Edits to a minibinder against an InsH N-terminal domain-containing protein

The binder covered a largely hydrophobic surface, formed by several helices and adjoining loops, on the transposase InsH N-terminal domain-containing protein from Bacillaceae. All structures were modelled, and whether an edit strengthened, weakened or preserved binding was decided by computation rather than measurement.

Target sequence: MKHHHISFKEYTMDNLTLPSNIADLIPPDNMAHVVHEMVERIPMETFLPYYKGGGTSSYHPKMMTKIILYAYTQKMYHGREIARQLEVHLPLMWLSGFQKPDFRSINRFRSERMKGLIDDLFREMITLLVADGYVNMEDYFVDGTKIEIE

Starting binder, 65 residues: NLKELAKAFAEAIKAAAKKIKKFNDDDDDDSGFDDGGSSSTSRVILMAIVAALKFVYYIRKDRRQ

The binder's second helix made most of the contacts, running from target Ile118 and Phe122, past Leu69, Tyr72 and Met125, to Val34 and Tyr134. Its first helix touched target Leu129, Val135 and Ile147. Each variant was compared with the parent, the best design up to that point, and all edited positions belong to the binder.

(1) With methionine in place of Leu46, Ala52 and Arg64, the modelled complex seemed just as tightly bound. Met46 added target Met114 to its existing partners, Tyr72 and Ile118. Met52 reached beyond target Met125 to Phe122, Ile126 and Leu129, and Met64 met target Asp29. The longer side chains at 46 and 52 fitted without evident benefit, and the parent was kept.

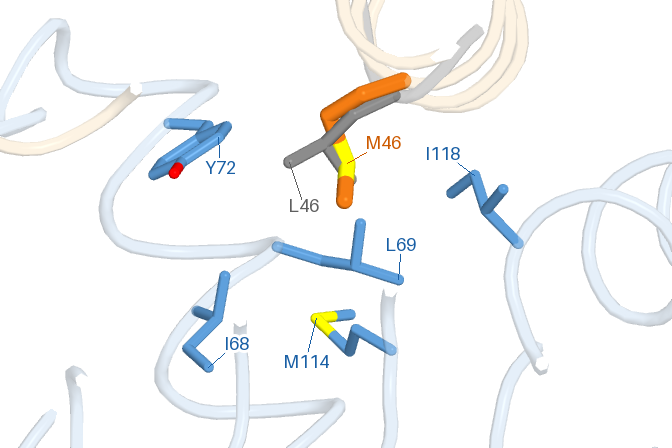
Methionine in place of Leu46 near target Tyr72, Met114 and Ile118, with the old side chain gray, the new one orange and target residues blue. Dashes in these pictures mark polar contacts in a single prediction; the text follows the consensus of the predictions, so the two can differ.

(2) Glutamate in place of Gly32, threonine in place of Ser42 and alanine in place of Ile59 left predicted affinity unchanged. Thr42 rested on target Ile118, which serine had only grazed, and loop residue 32 made no lasting contact. Ala59 still touched target Tyr134, suggesting that little bulk was needed there. The parent was retained.

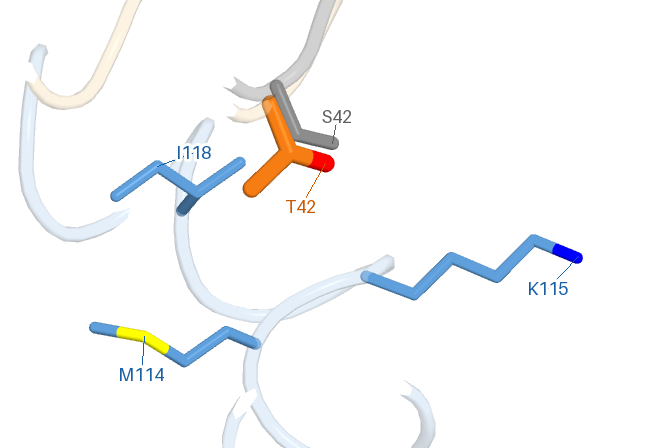
Threonine in place of Ser42, with target Met114, Lys115 and Ile118.

(3) The outcome of glutamate in place of Gly32, lysine in place of Met47 and arginine in place of Lys54 was no real change in computed binding. Arg54 stayed against target Met31 and hydrogen-bonded to the backbone of Thr73. Lys47 lost methionine's faint contact with target Tyr72 and Tyr77, while Glu32 brushed the latter. None of the edits was carried forward.

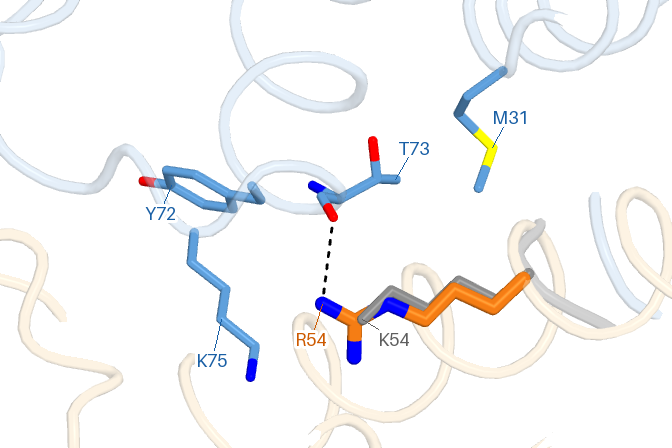
Arginine in place of Lys54, with target Met31, Tyr72 and Thr73.

(4) For isoleucine in place of Val50, glutamine in place of Ala52 and proline in place of Arg60, the prediction was greatly reduced binding. The binder could not be placed reliably, so the fate of the old contacts, including Arg60's salt bridge to target Glu37, was unknown. Proline may have distorted the second helix, or polar glutamine may have suited target Met125 poorly. The variant was discarded.

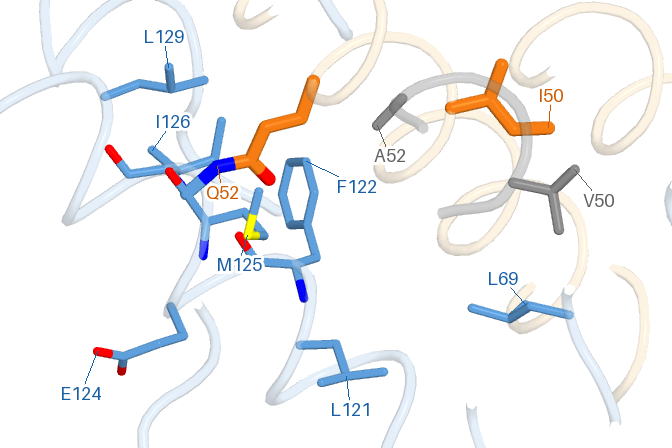
Glutamine in place of Ala52 and isoleucine in place of Val50, with target Leu69, Phe122 and Met125.

(5) With methionine in place of Phe9 and Arg43, and phenylalanine in place of Ile59, the complex was predicted to hold about as tightly. Met9 only skimmed target Leu129 and Val135, where the aromatic ring had packed. Met43 found target Tyr72, Phe59 kept Tyr134, and binder Ile13 and Ile20 gained target Ile126 and Asp119, respectively. Gains and losses may have cancelled, and the parent stood.

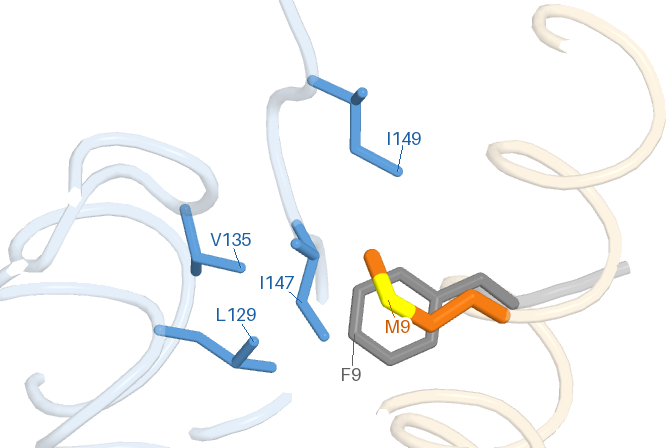
Methionine in place of Phe9, with target Leu129, Val135 and Ile149.

(6) Leucine in place of Phe23, with tyrosine in place of Asp27 and Lys54, lowered predicted affinity. Positions 23 and 27 had no stable contact before or after. Tyr54 kept target Met31 and Thr73 and hydrogen-bonded to the latter's backbone, but the binder shifted, separating Phe9 from target Leu129 and Val50 from target Tyr72. The rigid ring may have been harder to accommodate than lysine or arginine. These edits were dropped.

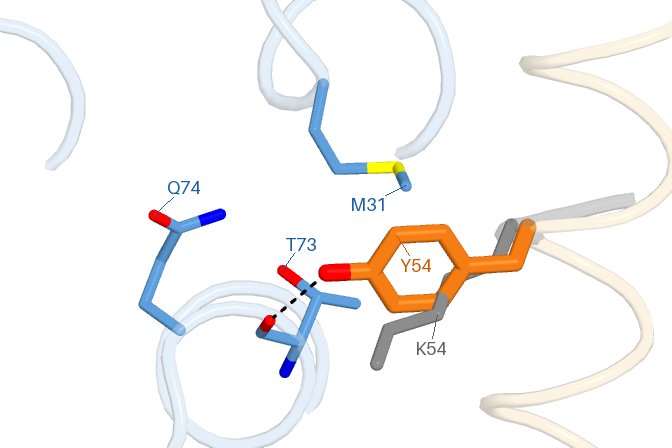
Tyrosine in place of Lys54, with target Met31, Thr73 and Gln74.

(7) The outcome of methionine in place of Phe9, leucine in place of Ile13 and phenylalanine in place of Leu46 was essentially unchanged computed binding. Met9 left target Leu129 and gained Phe122, Ile126 and Ile147, while residue 13 moved from target Ile147 to Leu129. Phe46 added target Met114. The first helix apparently had equivalent ways of covering this greasy patch, and the parent was kept.

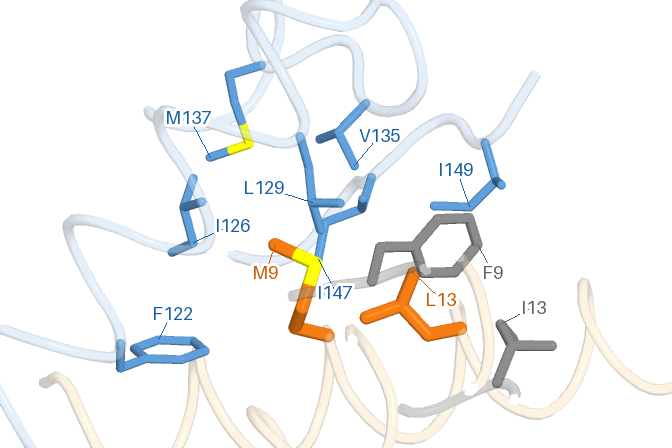
Methionine in place of Phe9 and leucine in place of Ile13 near target Phe122, Leu129 and Ile147, with the old binder laid onto the new pose.

(8) For methionine in place of Asp30, alanine in place of Gly32 and glutamate in place of Arg60, no effect on binding was predicted. Glu60 gave up the salt bridge to target Glu37 but escaped the like charge of Arg41, and it packed against and hydrogen-bonded to target Tyr134, plausibly an even trade. In the loop, Met30 made no steady contact and Ala32 grazed target His78. The parent stayed.

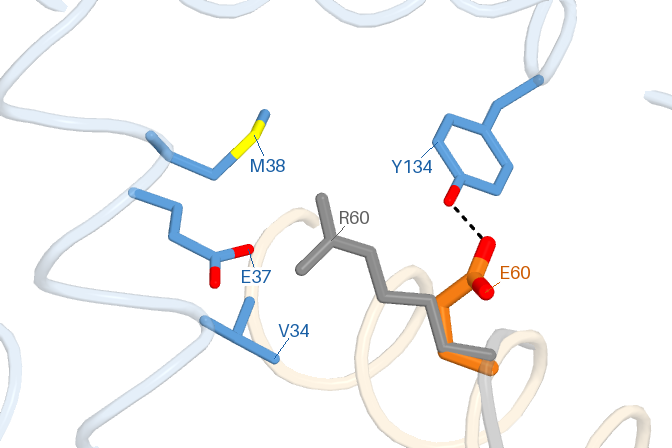
Glutamate in place of Arg60, with target Glu37 and Tyr134.

(9) With glutamate in place of Lys14, tyrosine in place of Phe23 and arginine in place of Asp29, the modelled complex seemed equally tight. None of these binder positions engaged the target before or after, which probably explained why even charge reversals were tolerated. The edits were not adopted.

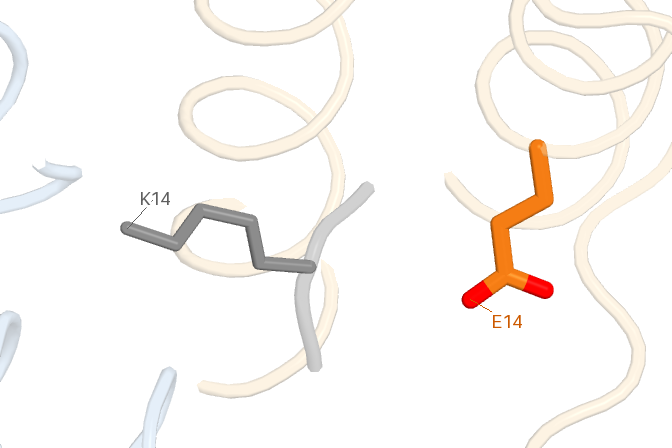
Glutamate in place of Lys14, with the old binder laid onto the new pose and no target residue close enough to draw.

(10) Phenylalanine in place of Leu2, valine in place of Ile20 and isoleucine in place of Leu53 kept predicted affinity level. Only position 53 touched the target, where isoleucine retained Val35 and Leu69 but lost Met38 and Met125. The binder shifted, and Lys54 left target Met31. The contacts did not explain why these losses went unpenalized. The parent was retained.

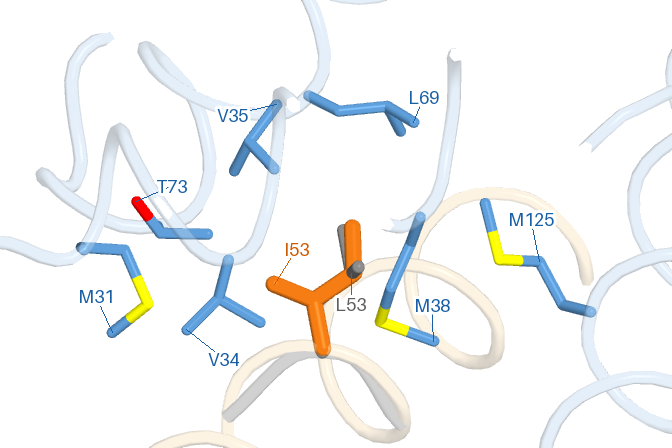
Isoleucine in place of Leu53, with target Val35, Met38, Leu69 and Met125.

(11) The outcome of proline in place of Ile13, tryptophan in place of Leu46 and isoleucine in place of Ala52 was no appreciable change in computed binding. The binder moved, and Pro13 lost target Ile147. Trp46 added target Ile68, Leu69 and Met114, while Ile52 added Phe122, Ile126 and Leu129. Broader packing by the second helix may have offset the loss on the first. The parent again stood.

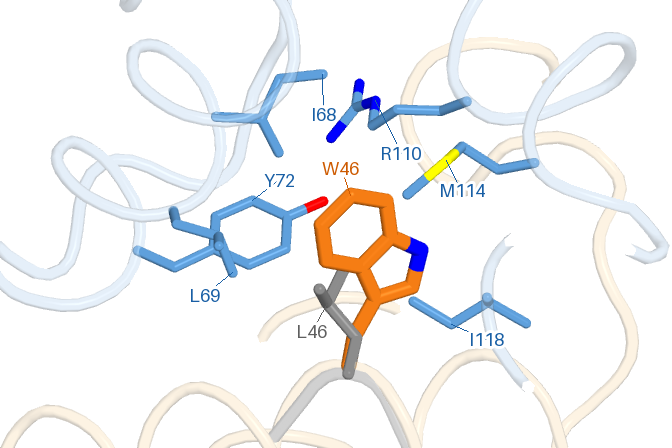
Tryptophan in place of Leu46, with target Ile68, Leu69, Tyr72 and Met114.

(12) For isoleucine in place of Ala15, arginine in place of Phe23 and methionine in place of Arg64, the prediction was enhanced binding. Arg23 formed a salt bridge with target Asp119, whereas phenylalanine had lacked a partner. The binder shifted, bringing Ile13 onto target Ile126 and Ile20 onto Asp119; Ile15 and Met64 made no lasting contact. Those packing gains had brought no advantage in variant 5, so the charge pair was the likeliest contributor, though it was not tested alone. This variant became the parent.

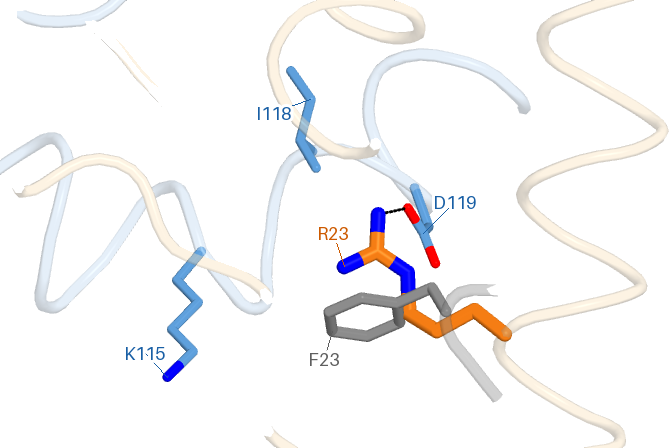
Arginine in place of Phe23, with target Lys115, Ile118 and Asp119.

(13) With glutamate in place of Phe33, lysine in place of Met47 and isoleucine in place of Val50, the modelled complex seemed as tight as the new parent's. Glu33 lost the ring's contacts with target Arg110, Met114 and Ile118, and Lys47 lost target Tyr72 and Tyr77. Ile50 added target Leu69, perhaps compensating. Its tolerance here pointed to the other edits as the trouble in variant 4. The parent was kept.

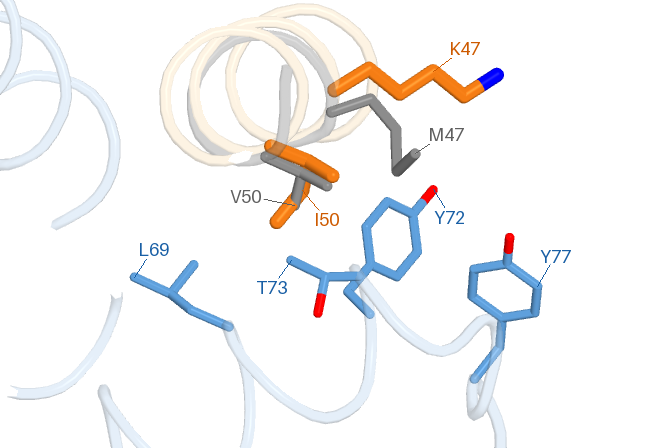
Isoleucine in place of Val50 and lysine in place of Met47, with target Leu69, Tyr72 and Tyr77.

(14) Tryptophan in place of Ile13, aspartate in place of Ser31 and asparagine in place of Arg60 lowered predicted affinity. Trp13 kept target Phe122, Ile126 and Ile147 and gained Val135, which binder Phe9 lost, suggesting crowding. Asp31 lost a faint contact with target Lys115. Asn60 traded the salt bridge to target Glu37 for a hydrogen bond to Tyr134; since glutamate had made a similar trade harmlessly, the lost bridge alone was an unconvincing cause. The variant was set aside.

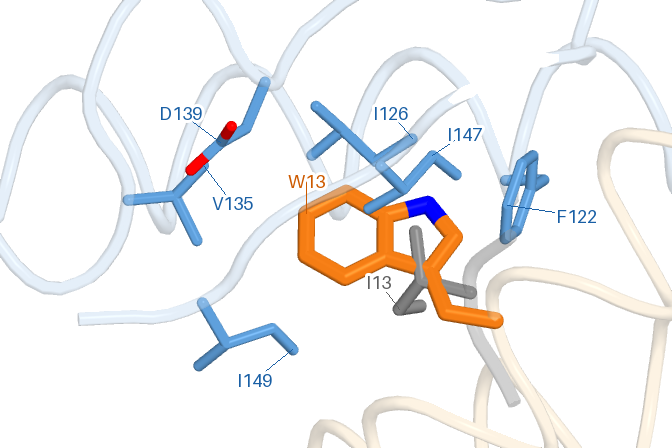
Tryptophan in place of Ile13, with target Phe122, Ile126, Val135 and Ile147.

(15) The outcome of glutamine in place of Leu5, lysine in place of Ala6 and leucine in place of Ala17 was a predicted gain in binding. Leu17 kept target Phe122 and extended to Ile147, plausibly filling hydrophobic space that alanine left open. Lys6 kept target Ile149 and reached Glu150, a complementary charge, although no salt bridge was seen. Position 5 remained out of contact. Credit could not be divided, and all three edits passed into the next parent.

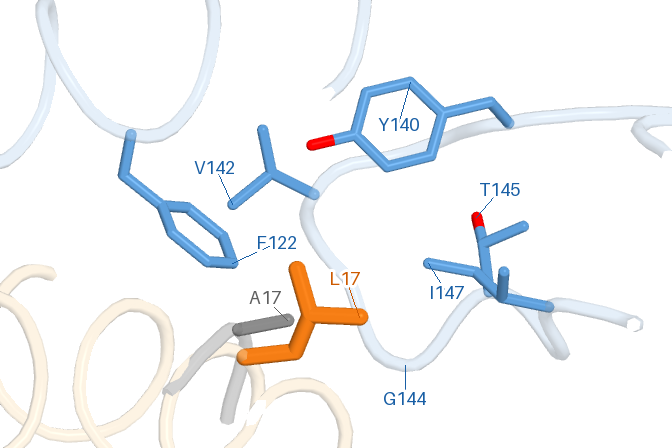
Leucine in place of Ala17, with target Phe122 and Ile147.

(16) For alanine in place of Ser42, valine in place of Leu46 and proline in place of Lys54, sharply reduced binding was predicted, and no reliable placement emerged. Proline probably disrupted the helix where lysine had lain against target Met31 and Thr73. Valine, smaller than every residue tolerated at 46, may also have covered target Tyr72 and Ile118 poorly. The edits were rejected.

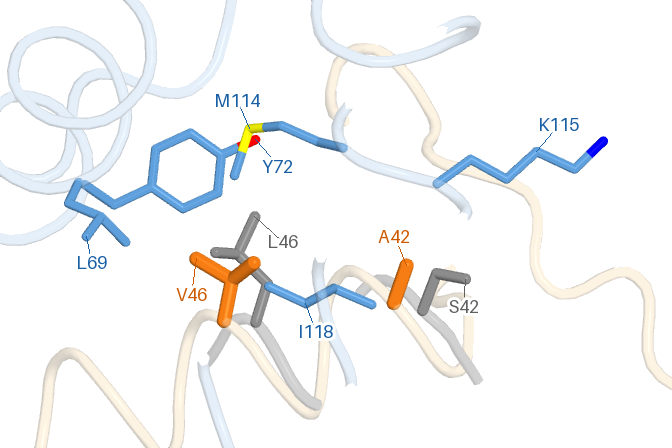
Valine in place of Leu46 and alanine in place of Ser42, with target Tyr72, Lys115 and Ile118.

The best design overall was variant 15, which inherited the edits of variant 12 and was predicted to bind better than the starting binder, with a confidently modelled interface.

Final sequence: NLKEQKKAFAEAIKIALKKIKKRNDDDDDDSGFDDGGSSSTSRVILMAIVAALKFVYYIRKDRMQ

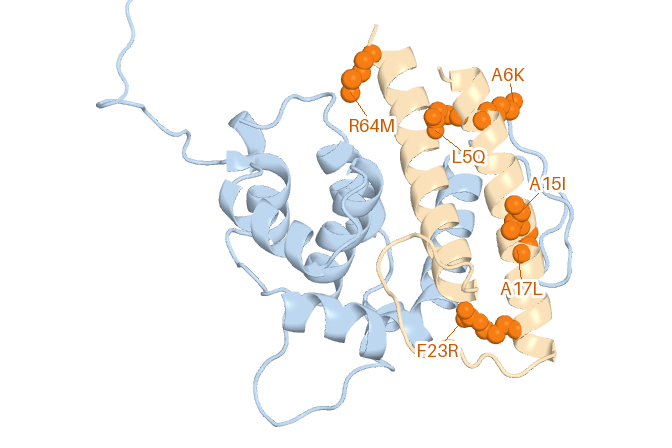
The final complex, with the target pale blue, the binder pale orange and side chains differing from the start as orange spheres.

The predictions favored an intact, hydrophobic second helix. Binder Ile45, Leu46, Ile49, Val50 and Leu53 covered the target surface around Leu69, Tyr72, Ile118, Phe122 and Met125, while Val56 and Tyr57 lay against target Val34. Several of these were never varied, so their importance was inferred from contacts. Larger nonpolar residues at 46, 50 and 52 were tolerated without gain, and flexible lysine or arginine suited 54.

Both predicted improvements added contacts from the first helix. The favored combination was arginine at 23 opposite target Asp119, leucine at 17 against target Phe122 and Ile147, and lysine at 6 beside target Ile149 and Glu150, with moderately sized nonpolar residues retained at 9 and 13. The predictions argued most strongly against variants with proline in the second helix, and also against those with bulky aromatics at 13 or 54, although each of these edits was tested only alongside others.